Researcher: The target is GTP cyclohydrolase 1 feedback regulatory protein: MPYVLISTQIRMETGPTIVGDEFSDLVLMAQLEADKRTVLGNNFSEYYVNEPPRVTLNKLERLGYRVVSMTGVGQTLVWCLHKE

The starting binder is a nanobody, numbered sequentially along its chain: QVQLVESGGGLVQPGGSLRLSCAASGFEGFEDYDIVMGWFRQAPGQGLEAVAAIRLIKGTAYYADSVKGRFTISRDNSKNTLYLQMNSLRAEDTAVYYCAAFFWNYYDPYDNLEYWGQGTLVTVSS

Where do they meet?

Modeller: Mainly along the target's helix around Leu26 to Gln31, the following loop, and another helix bearing Arg62 and Leu63. All structures and binding changes here are computed, not measured.

Researcher: Binder Val36 in CDR1 touches target Val27 and Ala30, and Pro109 in CDR3 touches target Arg62. If I introduce V36S and P109D, does binding go down?

Modeller: Yes, predicted binding drops sharply. No reliable pose emerges to show which substitution is responsible, and the starting design stays.

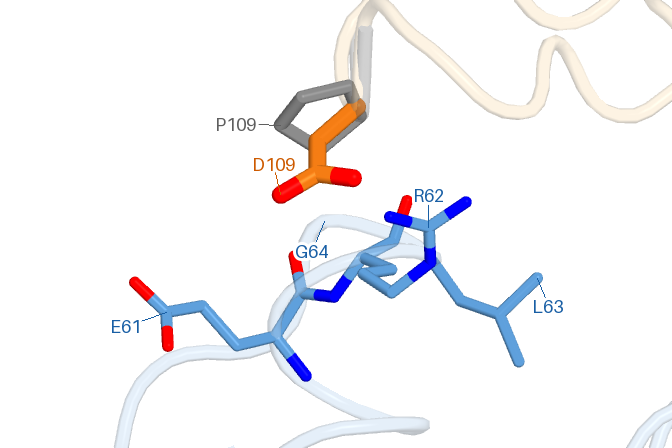
P109D overlaid on the earlier pose near target Arg62, with the old side chain gray, the new orange and target residues blue. The close-ups each come from a single predicted structure, whose polar contacts are dashed; the text follows the consensus of the predictions, so the two can differ.

Researcher: Characterise Y62T, Y106D and P109S. Binder Tyr62 in CDR2 touches target Met29 and Ala30 and hydrogen-bonds to Ala34's backbone. Binder Tyr106's backbone and Pro109 meet target Arg62.

Modeller: Favourable: predicted binding improves, so all three carry forward. Thr62 contacts target Leu26, Met29 and Ala30, bonding to Leu26's backbone, while Ser109 only grazes the surface. Asp106 forms a salt bridge with target Arg62, which may help, though it isn't isolated.

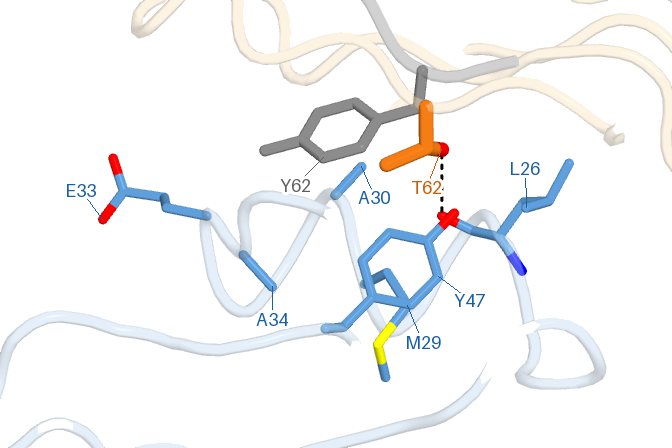
Y62T beside target Leu26, Met29 and Ala30.

Researcher: What's the verdict on T60L, F102W and W104Y? Binder Thr60 touches target Glu33; in CDR3, Phe102 touches target Val27, and Trp104 target Gln31 and Leu63.

Modeller: Unfavourable, with far weaker predicted binding. Without a dependable pose, the cause stays open.

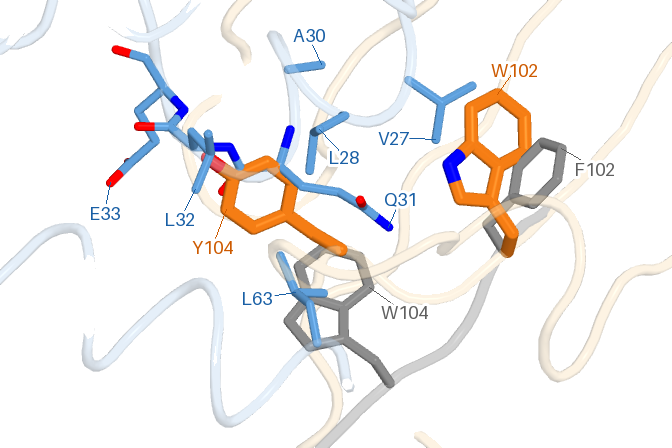
W104Y and F102W overlaid on the earlier pose, near target Val27, Gln31 and Leu63.

Researcher: How does K58Y with W104T fare against the best design so far? Binder Lys58 in CDR2 rests against target Glu33, and Trp104 spans both target helices.

Modeller: It is predicted to fare worse. Tyr58 still touches Glu33, and Thr104 hydrogen-bonds to target Gln31 and touches Leu63, but binder Asp106 stops packing against target Arg62. Losing either the broad indole or the positive charge near Glu33 could be costly.

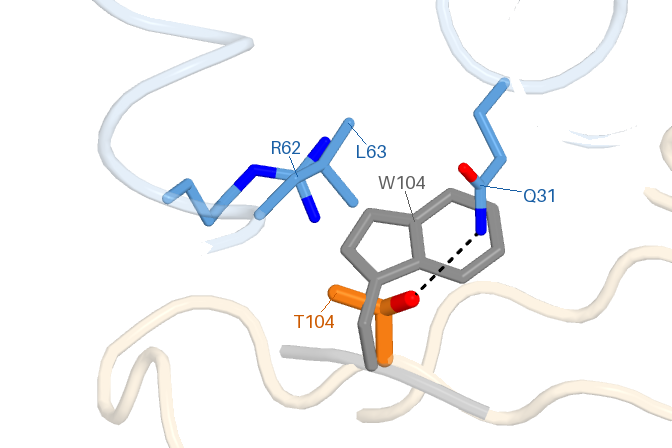
W104T beside target Gln31, Arg62 and Leu63.

Researcher: What affinity change is expected for F102T, replacing the ring against target Val27?

Modeller: A predicted decrease. The pose is uncertain, but small, polar threonine probably covers that hydrophobic valine poorly.

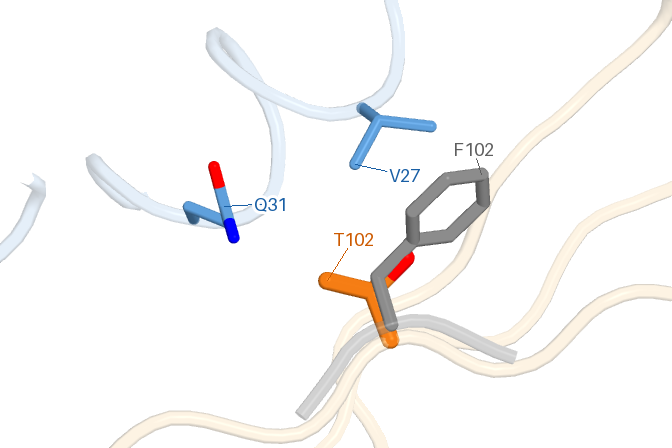
F102T near target Val27 and Gln31.

Researcher: Binder Arg55 in CDR2 touches target Ala30, bonds to Gln31's backbone and salt-bridges Glu33. Binder Asp106 pairs with target Arg62. Do R55L and D106E lower binding?

Modeller: No, predicted binding goes up, and both are kept. Both salt bridges disappear: Leu55 lies against Glu33, Glu106 only brushes Arg62, and binder Ser109 now packs against that arginine. These contacts don't readily explain the gain.

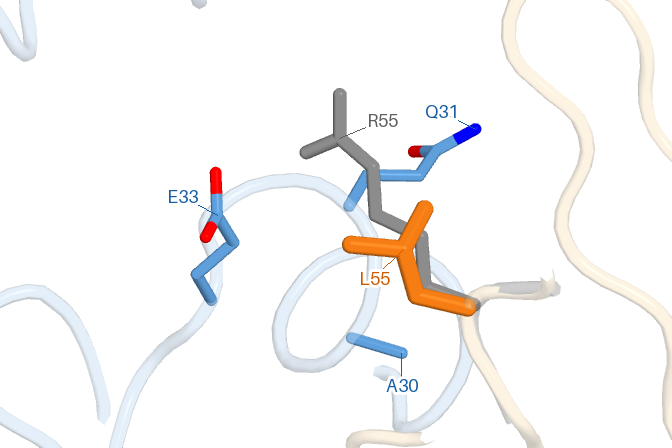
R55L beside target Ala30, Gln31 and Glu33.

Researcher: Characterise the reversal L55R alone, where leucine touches target Glu33.

Modeller: Unfavourable: modelled binding suffers, so Leu55 stays. Arginine regains the salt bridge and touches target Ala30 and Gln31, but binder Phe40 loses target Val27, and binder Asn112 its bond to target Leu63's backbone. Accommodating arginine may unsettle the wider interface.

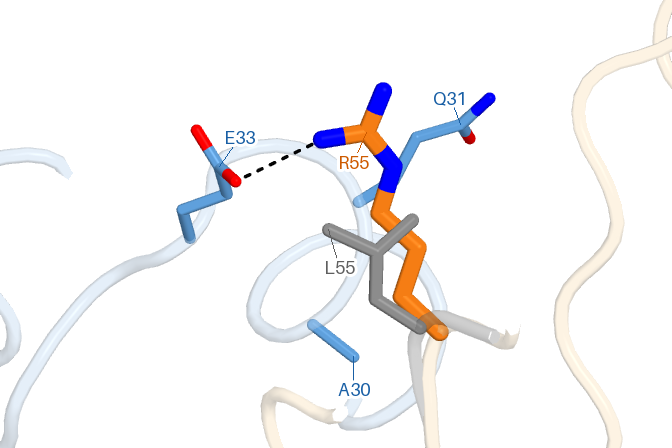
L55R beside target Ala30, Gln31 and Glu33.

Researcher: What's the verdict on T62Y? Binder Thr62 bonds to target Leu26's backbone and touches Leu26, Met29 and Ala30.

Modeller: Favourable: predicted binding improves, making this the best design so far. Tyrosine keeps target Met29 and Ala30, reaches Tyr47 and bonds to Ala34's backbone. Binder Glu106's backbone also bonds to target Arg62. The longer side chain probably helps by spanning helix, loop and strand.

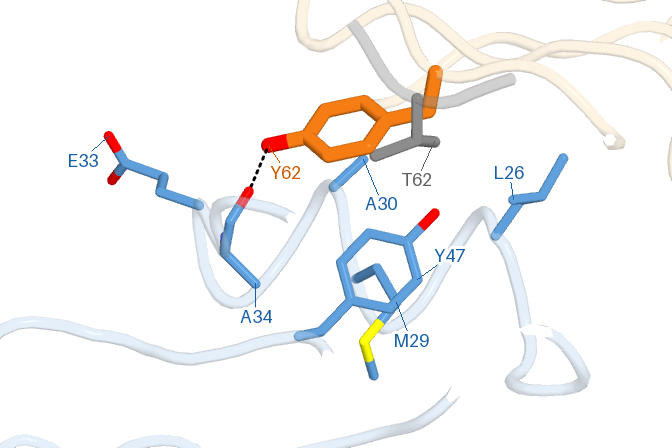
T62Y among target Met29, Ala30, Ala34 and Tyr47.

Researcher: How do Y62D, Y107F and S109G fare? Besides that tyrosine, they replace binder Tyr107, which grazes target Arg62, and Ser109, which packs against it.

Modeller: They are predicted to fare worse. Asp62 touches target Leu26 and hydrogen-bonds to Tyr47 but abandons Met29, Ala30 and Ala34. Phe107 makes no lasting contact, and Gly109 hardly reaches Arg62. Reduced packing is a plausible cause.

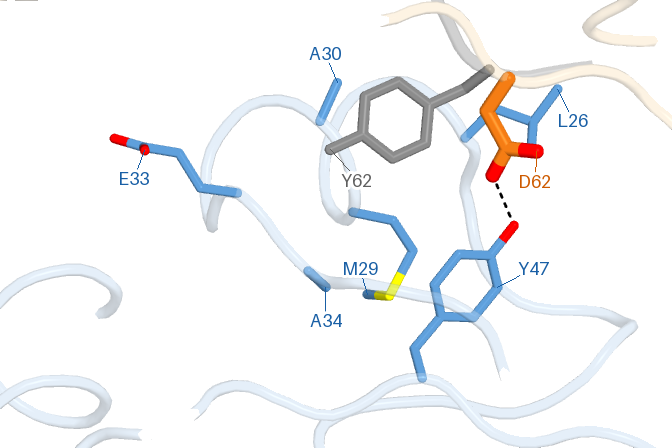
Y62D among target Leu26, Met29, Ala30 and Tyr47.

Researcher: What affinity change is expected for F102Y, at the ring on target Val27?

Modeller: None to speak of is predicted, so Phe102 stays this round. Tyrosine also covers Val27, and binder Tyr110 picks up target Glu61. The added hydroxyl seems tolerated.

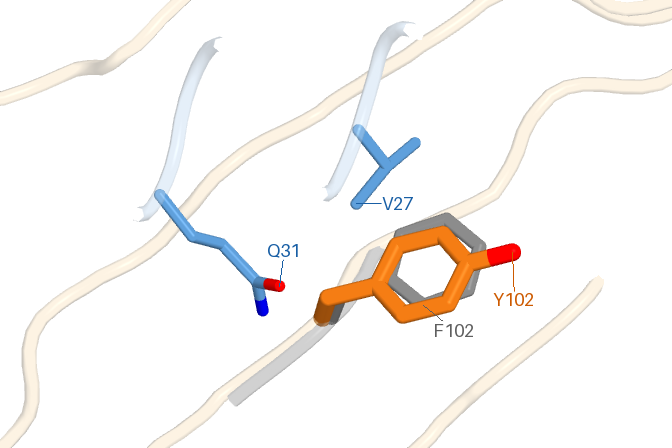
F102Y beside target Val27 and Gln31.

Researcher: Binder Tyr62 meets target Met29, Ala30, Ala34 and Tyr47. Asn112 in CDR3 bonds to the backbones of target Arg62 and Leu63, packing against the latter. Do Y62N and N112S lower binding?

Modeller: Yes, predicted binding drops steeply. Asn62 retains only Tyr47, and Ser112 has no stable contact. Both shorter side chains probably fall short of their backbone partners.

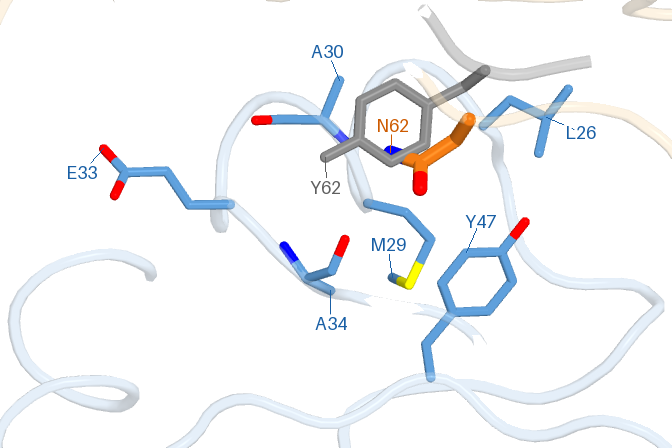
Y62N near target Met29, Ala34 and Tyr47.

Researcher: Characterise V36A with W104Y. Binder Val36 touches target Val27, Ala30 and Gln31; binder Trp104 touches target Gln31 and Leu63.

Modeller: Unfavourable: predicted binding suffers greatly. Ala36 only skims the helix, Tyr104 keeps both partners, and binder Asn112 stops packing against Leu63. Both replacements are smaller and may bury less surface, but their effects can't be separated.

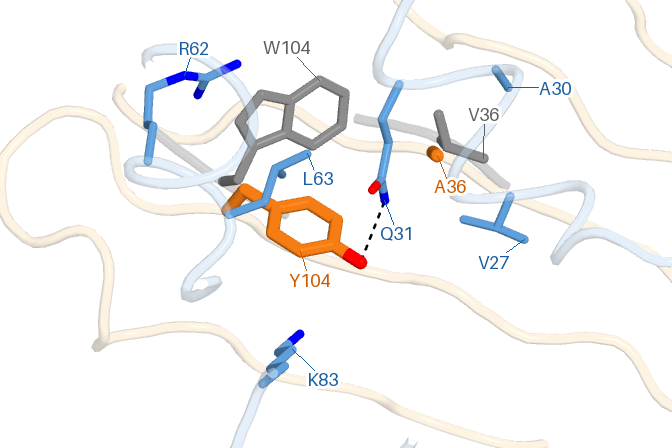
W104Y and V36A near target Val27, Ala30, Gln31 and Leu63.

Researcher: What's the verdict on F102Y with E106Y? Binder Phe102 touches target Val27, and Glu106's backbone bonds to target Arg62.

Modeller: Favourable: predicted binding improves, and both carry forward. Tyr102 keeps Val27, while Tyr106 lies against target Lys59, Arg62 and Leu63 and bonds to Gln31's backbone. Binder Asp108's backbone gains a bond to Arg62. Since F102Y alone is neutral, Tyr106 probably drives the gain by bridging both helices.

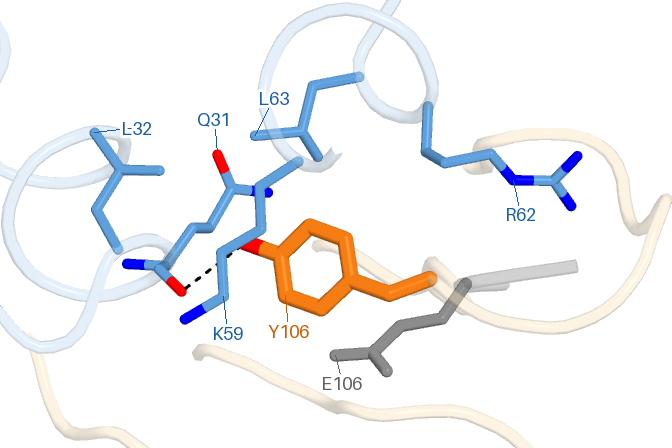
E106Y among target Gln31, Lys59, Arg62 and Leu63.

Researcher: How do S109P and Y110D fare? Binder Ser109 and Tyr110 now only graze target Arg62.

Modeller: Worse, by prediction. Pro109 packs against Arg62 and Asp110 makes no steady contact, while binder Tyr106 loses target Gln31, Lys59 and Leu63. The substitutions may reshape CDR3 and displace that tyrosine.

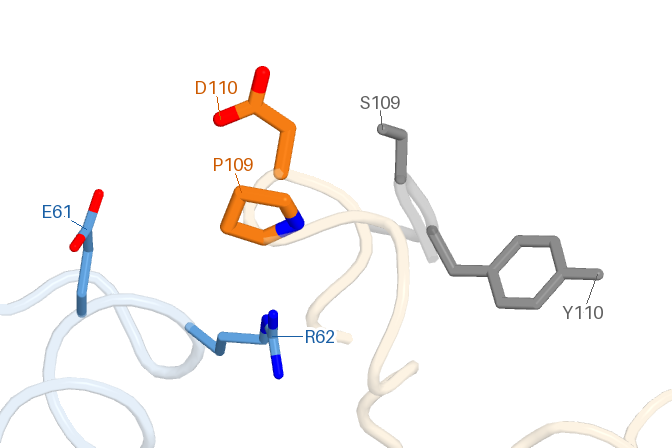
S109P and Y110D near target Glu61 and Arg62, with the old binder overlaid on the new pose.

Researcher: What affinity change is expected for V36I, Y62I and Y110F? Binder Val36 and Tyr62 hold the target's surface around Ala30, while Tyr110 brushes target Arg62.

Modeller: A large predicted decrease, with no trustworthy pose. Isoleucine might crowd position 36, and lacks tyrosine's reach and hydroxyl at 62, but neither explanation is isolated.

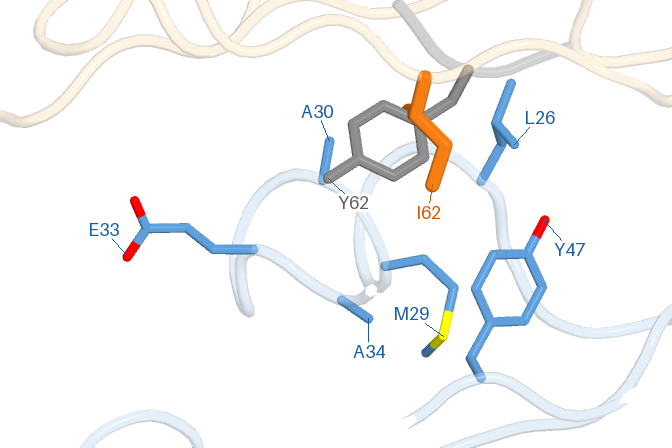
Y62I near target Met29, Ala30, Ala34 and Tyr47.

Researcher: Binder Leu55 touches target Glu33, and Tyr102 target Val27. If I introduce L55I and Y102L, does binding go down?

Modeller: Yes, predicted binding falls sharply. Both contacts persist and Ile55 adds target Ala30, but binder Val36 loses Val27. Altered branching or the missing ring may spoil the fit against this helix.

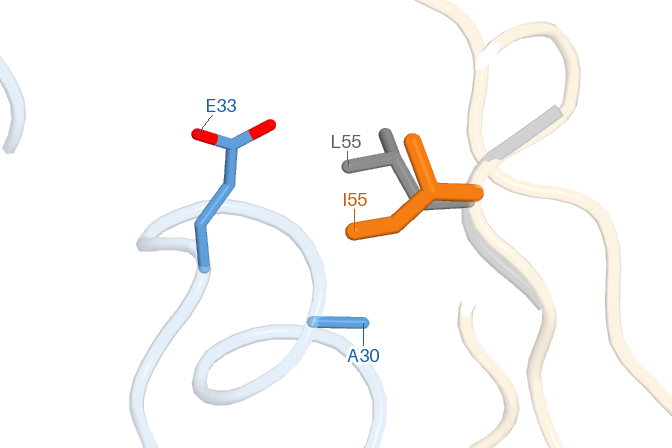
L55I beside target Ala30 and Glu33.

Researcher: Which design is best overall?

Modeller: The one differing from the start by R55L, F102Y and P109S. It is predicted to bind far better, with a confidently modelled interface: QVQLVESGGGLVQPGGSLRLSCAASGFEGFEDYDIVMGWFRQAPGQGLEAVAAILLIKGTAYYADSVKGRFTISRDNSKNTLYLQMNSLRAEDTAVYYCAAYFWNYYDSYDNLEYWGQGTLVTVSS

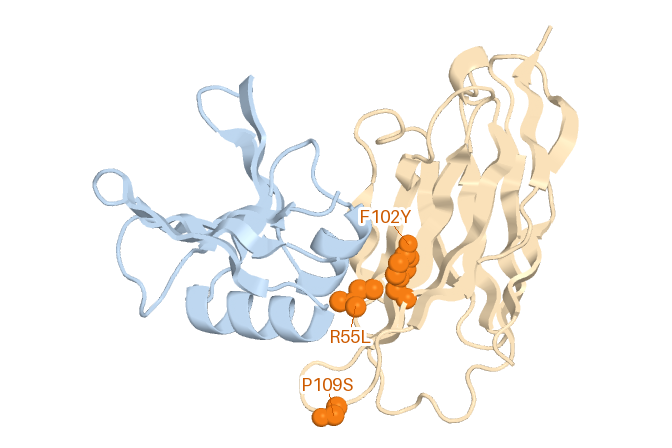
The final complex, with the target pale blue, the binder pale orange and side chains differing from the start as orange spheres.

Researcher: So what does this target want from a binder?

Modeller: The predictions favour close packing across both helices, supported by backbone hydrogen bonds. Around target Val27, that means binder Val36, framework Phe40, and phenylalanine or tyrosine at 102. Binder Tyr62 reaches target Ala34 and Tyr47, while binder Trp104 and Tyr106 link target Gln31 to Leu63. At binder position 55, leucine is favoured over arginine despite the acidic neighbour.

Supporting contacts include salt bridges from binder Lys58 and Asp65 to target Glu33 and Lys36, and hydrogen bonds from binder Asn105, Asp108 and Asn112 to target Arg62.

The predictions disfavour shrinking binder positions 36 or 104, removing the rings at 62 or 102, and loop changes that displace Tyr106, although much of that evidence comes from combined substitutions.